Biochemist: The target is a Rieske (2Fe-2S) protein from Alphaproteobacteria, or possibly one domain of it. The binder is an antibody Fv, with its heavy chain (HC) and light chain (LC) each numbered sequentially.

Target: MSAAPAPGTVLGRLDALEDGKGKVMHGGPGGTFVVRSGDEAFAWRNLCPHAGMPLAMPDGRVLVHQGQNIVCPVHGASFDVRSGACTGGPAAGDELTAVPVDVVNGEIIVR

Starting design: VH: QITLKESGPTLVKPTQTLTLTCTFSGFSLDTSGVGLSWIRQPPGKALEWLALIWYLDIKLNNPSLKSRLTVTKDTSKNQVVLTMTNMDPVDTATYYCARIDYGEGSDYWGQGTLVTVSS VL: DIQMTQSPSSLSTSVGDRVTITCRASQGINNNVAWYQQKPGKAPKLLIYEASKLHSGVASRFSGSGSGTDFTFTISSLQPEDVATYFCQQRWFIPITFGQGTKLEIK

Backbone model:
Amino acid sequence: MSAAPAPGTVLGRLDALEDGKGKVMHGGPGGTFVVRSGDEAFAWRNLCPHAGMPLAMPDGRVLVHQGQNIVCPVHGASFDVRSGACTGGPAAGDELTAVPVDVVNGEIIVR
Amino acid sequence: QITLKESGPTLVKPTQTLTLTCTFSGFSLDTSGVGLSWIRQPPGKALEWLALIWYLDIKLNNPSLKSRLTVTKDTSKNQVVLTMTNMDPVDTATYYCARIDYGEGSDYWGQGTLVTVSS
Amino acid sequence: DIQMTQSPSSLSTSVGDRVTITCRASQGINNNVAWYQQKPGKAPKLLIYEASKLHSGVASRFSGSGSGTDFTFTISSLQPEDVATYFCQQRWFIPITFGQGTKLEIK
Repeated sequence: MSAAPAPGTVLGRLDALEDGKGKVMHGGPGGTFVVRSGDEAFAWRNLCPHAGMPLAMPDGRVLVHQGQNIVCPVHGASFDVRSGACTGGPAAGDELTAVPVDVVNGEIIVR
Repeated sequence: QITLKESGPTLVKPTQTLTLTCTFSGFSLDTSGVGLSWIRQPPGKALEWLALIWYLDIKLNNPSLKSRLTVTKDTSKNQVVLTMTNMDPVDTATYYCARIDYGEGSDYWGQGTLVTVSS
Repeated sequence: DIQMTQSPSSLSTSVGDRVTITCRASQGINNNVAWYQQKPGKAPKLLIYEASKLHSGVASRFSGSGSGTDFTFTISSLQPEDVATYFCQQRWFIPITFGQGTKLEIK
């Protein structure tokens, strides 16, 4: 698994994401994905807390239901886009590892 | 009691589209962490995963079958439908639907239906 | 794609014997392995999940172990009703893949 991006790292532009969609934007399959919600972006480590596999598809897409829930393709566990908290599956209390970001002049930047 | 049953044609000709229906009872596809999967097994060969649908209507197909597969659900009928286009004799197999549980995987299976593809 | 390679491909042994079947993943998958039993003309039946956990209602003579790439399925004392083909499955990446199977027979 690659290291978390350092503060100040530019992950990409917000307009590279459709509203309510997500994709890996840094560090490849073992890296960091971003989900867009309106003018906001939420970034998470690409690691399922249940079984330690990547959450993103091999092509980098992250499956998001109705802009609100990130869904693990293999196990079906779901997580809130904004909080990273588990919202579905029996493993209540699990959560994604955050990569805090800001959107500045249309760029997604690690804090 | 959880049950699943596959239904549809048992014989199709090459190039035809296969439509199979999985009718299930004893669970809901709206239950968190629950999904339904389609798997096939050619005679005497290994199981091959085809597609799945999760409780949040997330759908995934085996990339090796490209866009040949479509999975849809009808919650009013407790049914999931698999459509597979451009059938070929190599697609001859027993086709199963199975419930997927988040933690356990494919824990309940239908009895399967043999689909033969020949001219 | 993750390939799951089983060994042996077939096995013939006696009632009461200990049976061991192995499965190797082409890359690390932690404990994301399931084992299934399939009798002729029947659908597979889930026996073991997460490498070592017994599915509800499965006899305690069945067990599994391993992590990473190497996994083992064991029947502690073979019974006549255990004649079947056994498959491993990985649940790490799409596409989900299965081993080619091990056909178990009684001498």

Where does the antibody sit?

Structural biologist: Over several target loops and their neighbouring strands, around H50 to P58, L63 to H65, N69 to S78 and G88 to P90. Every structure here, like every gain, loss or tie, is a computational estimate rather than a measurement.

Biochemist: Call the best design so far the parent. What's HC W54V likely to do to binding?

Structural biologist: Greatly diminish it, by prediction. This CDR-H2 tryptophan hydrogen-bonds to the backbone of target P73 and rests against V74, H75 and G76. Valine may suit that spot poorly, but the variant has no reliable pose to show why.

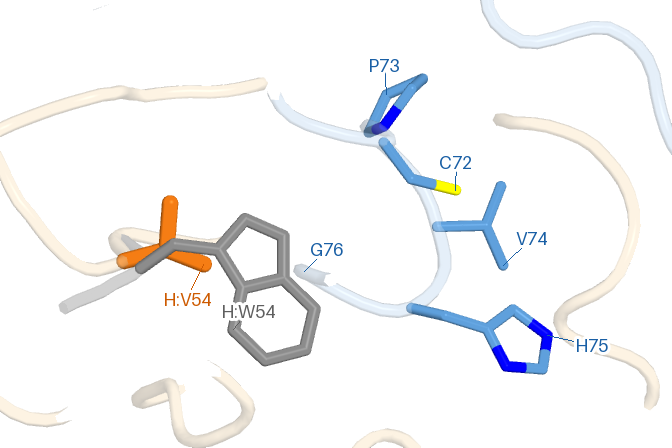
HC W54V overlaid on the parent's pose, with the old side chain gray, the new one orange and target C72 to G76 blue. Throughout, dashed lines are the polar contacts of just the one model drawn; the text counts only contacts that most of the models share.

Biochemist: Give me a call on HC S32I + LC I94R: keep, cut, or indifferent?

Structural biologist: Cut; predicted binding worsens. HC S32 grazes target G88 and G89, while LC I94 leans on target V74. The new residues can't be placed with confidence. A charge beside that valine may be unfavorable, as may bulk beside the glycines, but neither swap is isolated.

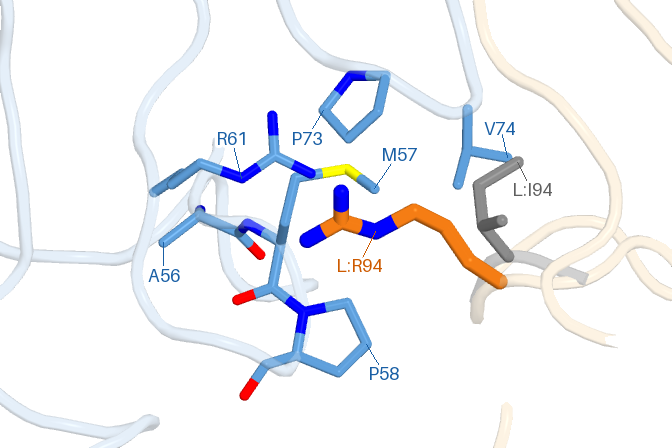
LC I94R overlaid on the parent's pose, near target M57, P58, R61, P73 and V74.

Biochemist: Where does the LC I94L variant land relative to the parent?

Structural biologist: Below it in predicted binding. Its pose is uncertain, so I can't say whether the contact with target V74 survives. Leucine matches isoleucine in size and greasiness, which suggests that branching matters at this CDR-L3 position.

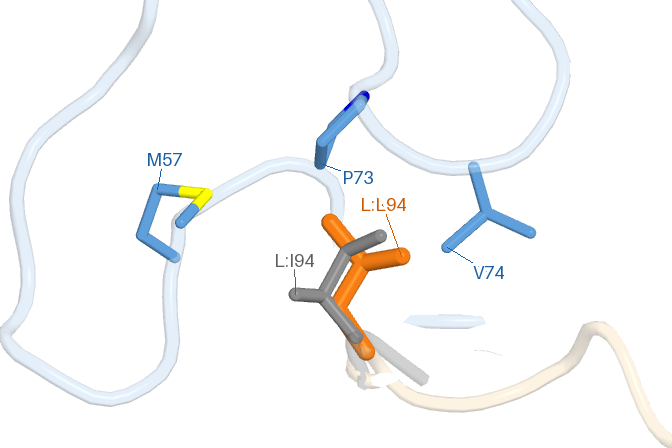
LC I94L overlaid on the parent's pose, near target M57, P73 and V74.

Biochemist: Tighter or looser binding after LC N32Q + LC I96L?

Structural biologist: Tighter, as modelled, and this becomes the parent. In CDR-L1, the longer glutamine keeps asparagine's hydrogen bond to target H75 and adds packing against A51, M53 and H75. LC L96 reaches target V74, where isoleucine had no steady contact, and HC W54 gains packing on target P73. A snugger fit probably helps, though I can't divide the credit between the swaps.

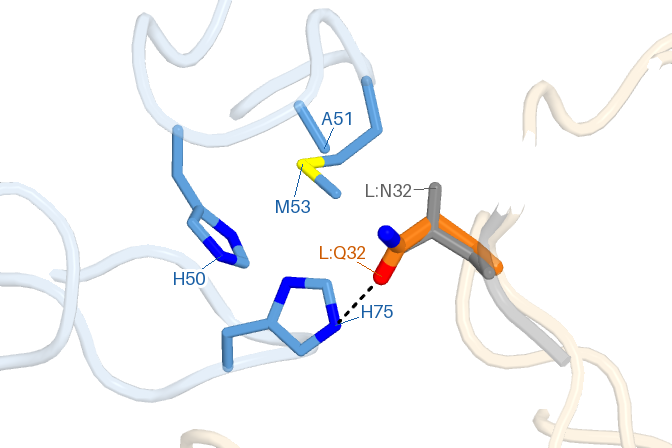
LC N32Q beside target H50, A51, M53 and H75.

Biochemist: What's HC S32P + HC W54M likely to do?

Structural biologist: It's expected to diminish binding sharply. In this parent, HC S32 hydrogen-bonds to the backbone of target G89, and HC W54 lies along target P73 to G76. Neither new side chain can donate a hydrogen bond, and proline could distort CDR-H1. With no dependable pose, either swap could be responsible.

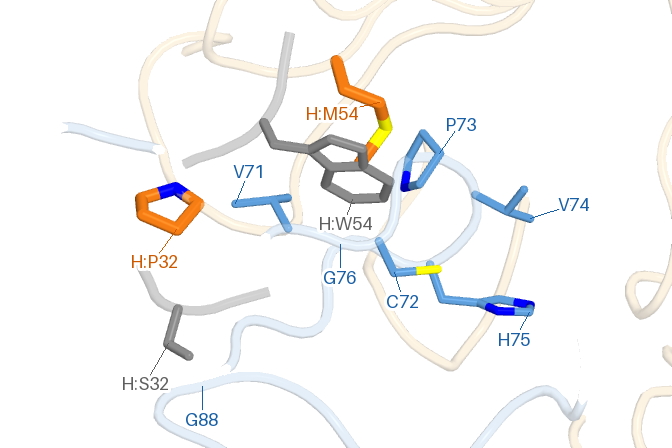
HC S32P + HC W54M with target V71 to G76 and G88.

Biochemist: Your call on HC W54N?

Structural biologist: Indifferent; computed binding is about flat, so tryptophan stays. Asparagine gives up the ring's contacts and only brushes target V71, while HC L56 gains packing on that same residue. So a large ring isn't indispensable here. The contacts don't really explain why asparagine is tolerated when valine, in the starting design, is not.

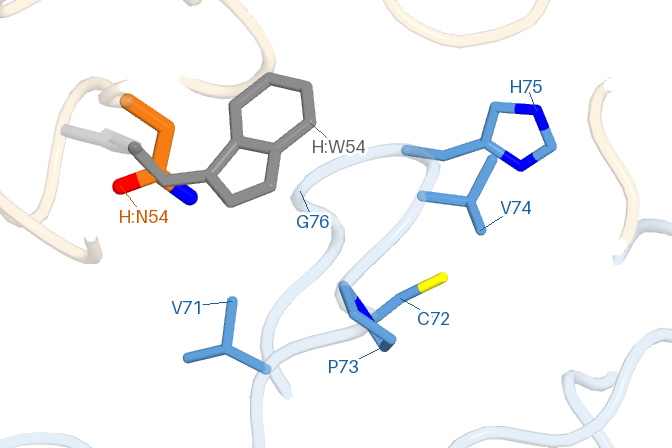
HC W54N beside target V71 to G76.

Biochemist: Where does LC I94V land?

Structural biologist: On par with the parent in the predictions, so it isn't adopted. Isoleucine now nestles against target M57, P58, P73 and V74, all of which valine merely skims. Valine shares isoleucine's branching at the beta carbon and leucine doesn't, so shape may count for more than reach.

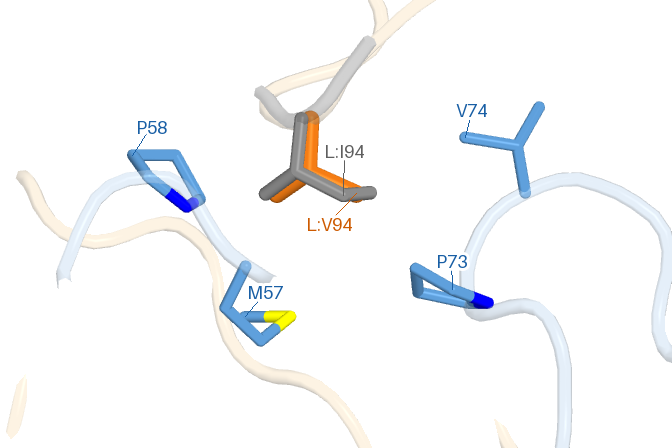
LC I94V with target M57, P58, P73 and V74.

Biochemist: Tighter or looser after LC F93V?

Structural biologist: Neither, really, as computed, and the parent stands. Phenylalanine lies against target P54 and P58, whereas valine makes glancing contact with P58 and V74. HC W54 also loses its packing on target P73. Apparently these contacts add little on balance.

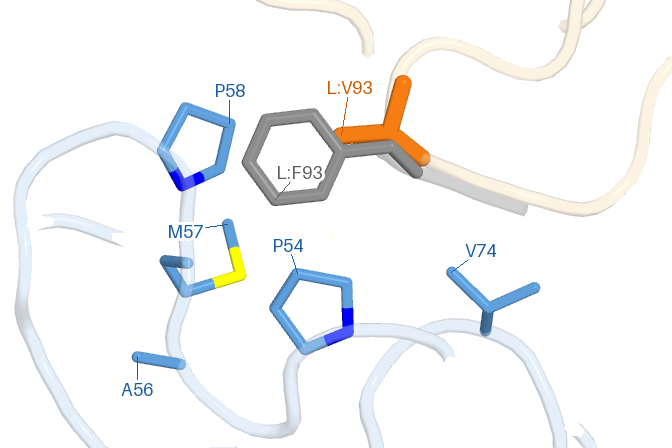
LC F93V near target P54, M57, P58 and V74.

Biochemist: What's HC Y102G likely to do to binding?

Structural biologist: Greatly enhance it, the predictions say, making this the new parent. The CDR-H3 tyrosine presses on target H75 and P90, and glycine scarcely reaches either. Less contact doesn't itself explain a gain. Perhaps the ring crowds the site, or glycine lets the loop adopt a more comfortable shape.

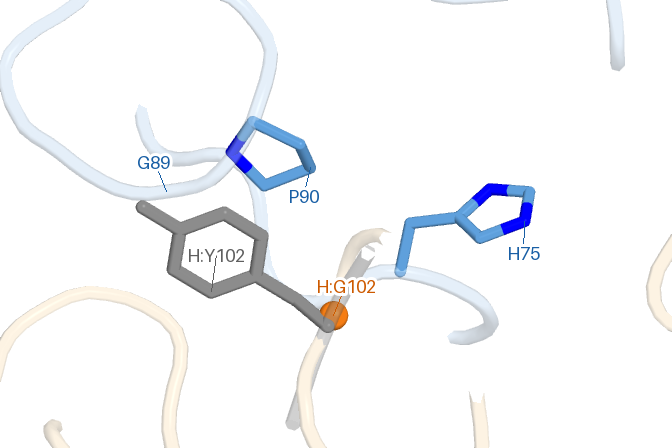
HC Y102G beside target H75, G89 and P90.

Biochemist: Keep, cut, or indifferent on LC R91V + LC L96F?

Structural biologist: Cut; modelled binding is far worse. Valine preserves the backbone hydrogen bond from LC 91 to target H75 but loses the one from arginine's side chain. Phenylalanine packs against target V74, which leucine only grazes in this parent. Meanwhile LC I94 comes off target V74, HC I58 off target H65, and HC L60 off target L63. The missing bond, a ring shifting the interface, or both could be to blame.

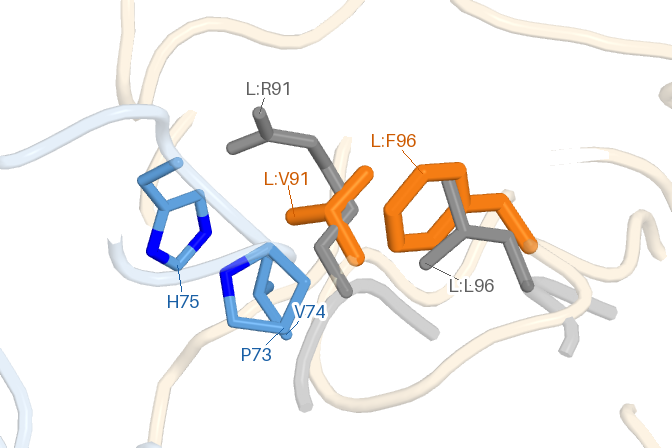
LC R91V + LC L96F with target P73, V74 and H75.

Biochemist: Where does HC L60V land relative to the parent?

Structural biologist: Above it in predicted binding, so it's carried forward. Valine keeps leucine's contacts with target M57 and P73 and lets go of L63, while LC L96 settles against target V74 again. A shorter hydrophobic side chain may let both chains seat better around that loop.

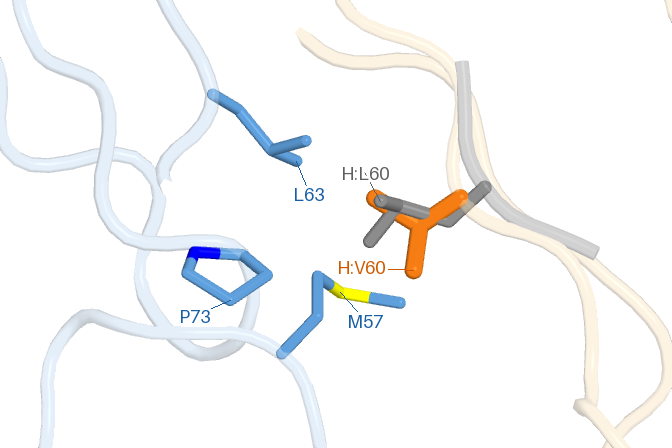
HC L60V beside target M57, L63 and P73.

Biochemist: Tighter or looser after HC S32T?

Structural biologist: Neither is expected, so serine remains. Its hydrogen bond to the backbone of target G89 gives way to threonine's light touch on G88 and G89. That suggests the bond isn't decisive, at least when the replacement is small and polar.

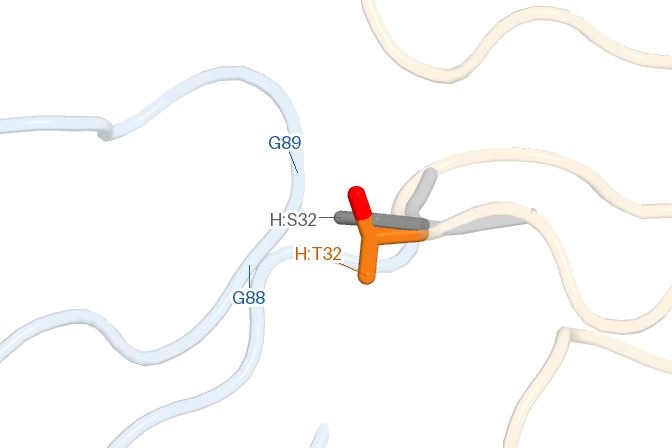
HC S32T beside target G88 and G89.

Biochemist: What's HC G102Y likely to do in this parent?

Structural biologist: Diminish predicted binding by a wide margin, so glycine stays. Tyrosine regains packing on target P90, but target H75 loses both its packing with LC Q32 and its hydrogen bond to the backbone of LC R91. Both directions of this swap favor glycine. Crowding near target H75 is plausible, although those LC contacts can coexist with tyrosine in earlier designs.

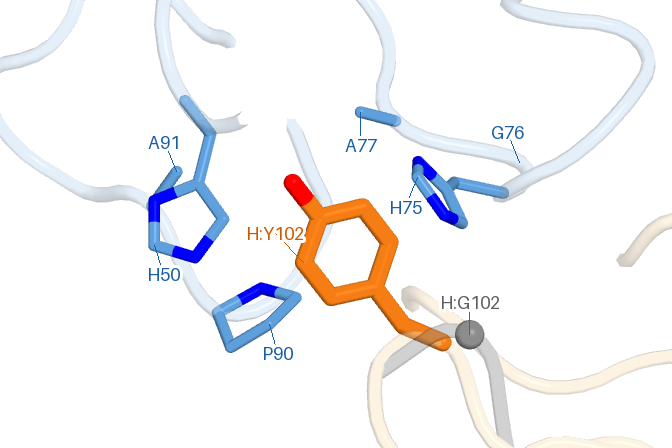
HC G102Y near target H50, H75, G76 and P90.

Biochemist: Give me a call on HC I58V.

Structural biologist: Indifferent; modelled binding hardly moves, and isoleucine is retained. Valine still covers target L63 and V71 but no longer reaches H65. Covering that hydrophobic patch seems to be enough.

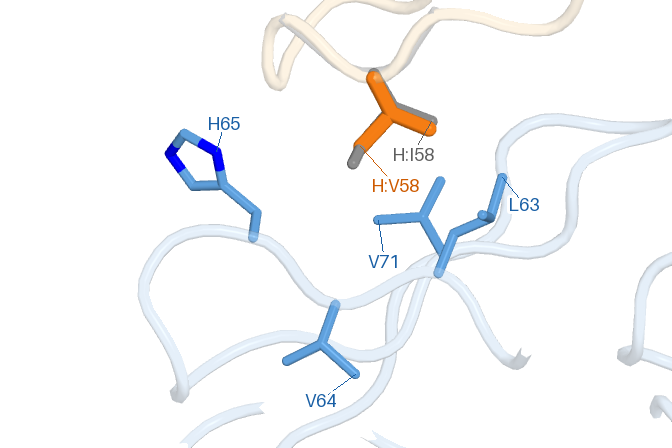
HC I58V with target L63, V64, H65 and V71.

Biochemist: Where does LC Q32M land?

Structural biologist: Level with the parent, by prediction, so glutamine stays. Methionine keeps the packing on target A51, M53 and H75 without the hydrogen bond to H75. Filling that space may matter more than making the bond.

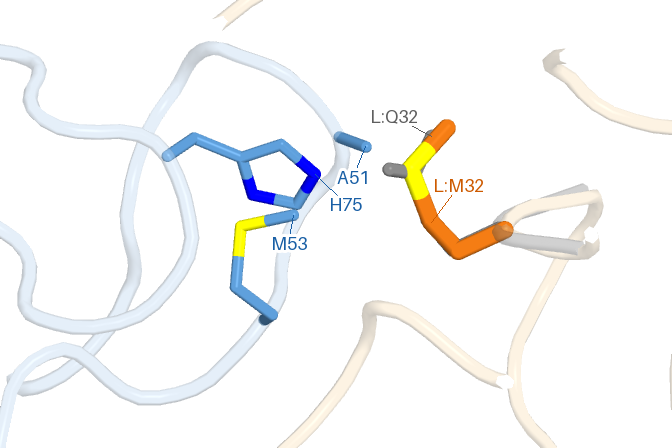
LC Q32M beside target A51, M53 and H75.

Biochemist: Which design comes out best overall?

Structural biologist: The one carrying HC L60V + HC Y102G + LC N32Q + LC I96L. It's predicted to bind far better than the start, and its interface is modelled with confidence.

Final design: VH: QITLKESGPTLVKPTQTLTLTCTFSGFSLDTSGVGLSWIRQPPGKALEWLALIWYLDIKVNNPSLKSRLTVTKDTSKNQVVLTMTNMDPVDTATYYCARIDGGEGSDYWGQGTLVTVSS VL: DIQMTQSPSSLSTSVGDRVTITCRASQGINNQVAWYQQKPGKAPKLLIYEASKLHSGVASRFSGSGSGTDFTFTISSLQPEDVATYFCQQRWFIPLTFGQGTKLEIK

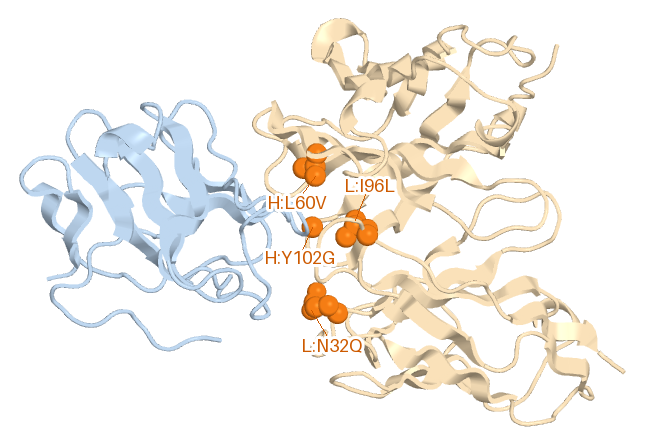
The whole final complex, with the target pale blue, the binder pale orange and the side chains that differ from the start as orange spheres.

Biochemist: So what does this target want from a binder?

Structural biologist: The predictions favor a close, uncrowded fit around target P73 to G76. Target H75 takes hydrogen bonds from LC R91 and LC Q32, although methionine serves about as well at LC 32. Target P73 and V74 suit aliphatic partners: valine at HC 60, isoleucine or valine at LC 94, and leucine at LC 96, whose benefit is seen only alongside LC N32Q. HC W54 lies along the same loop, with asparagine a tolerated substitute. The clearest preference is for glycine over tyrosine at HC 102.

Farther out, the predictions accept serine or threonine at HC 32, isoleucine or valine at HC 58, and phenylalanine or valine at LC 93. HC Y55 hydrogen-bonds to target G76, S78 and G89, HC L56 to target H65, and LC N30 to target A51, while LC W92 covers target G52 to P54. No variant tests those positions.

They argue against tyrosine at HC 102, valine at HC 54 and leucine at LC 94. They also disfavor HC S32I + LC I94R, HC S32P + HC W54M, and LC R91V + LC L96F, each judged only as a pair. Overall, they favor shape over bulk: a smaller side chain can improve the design even as it gives up contacts of its own.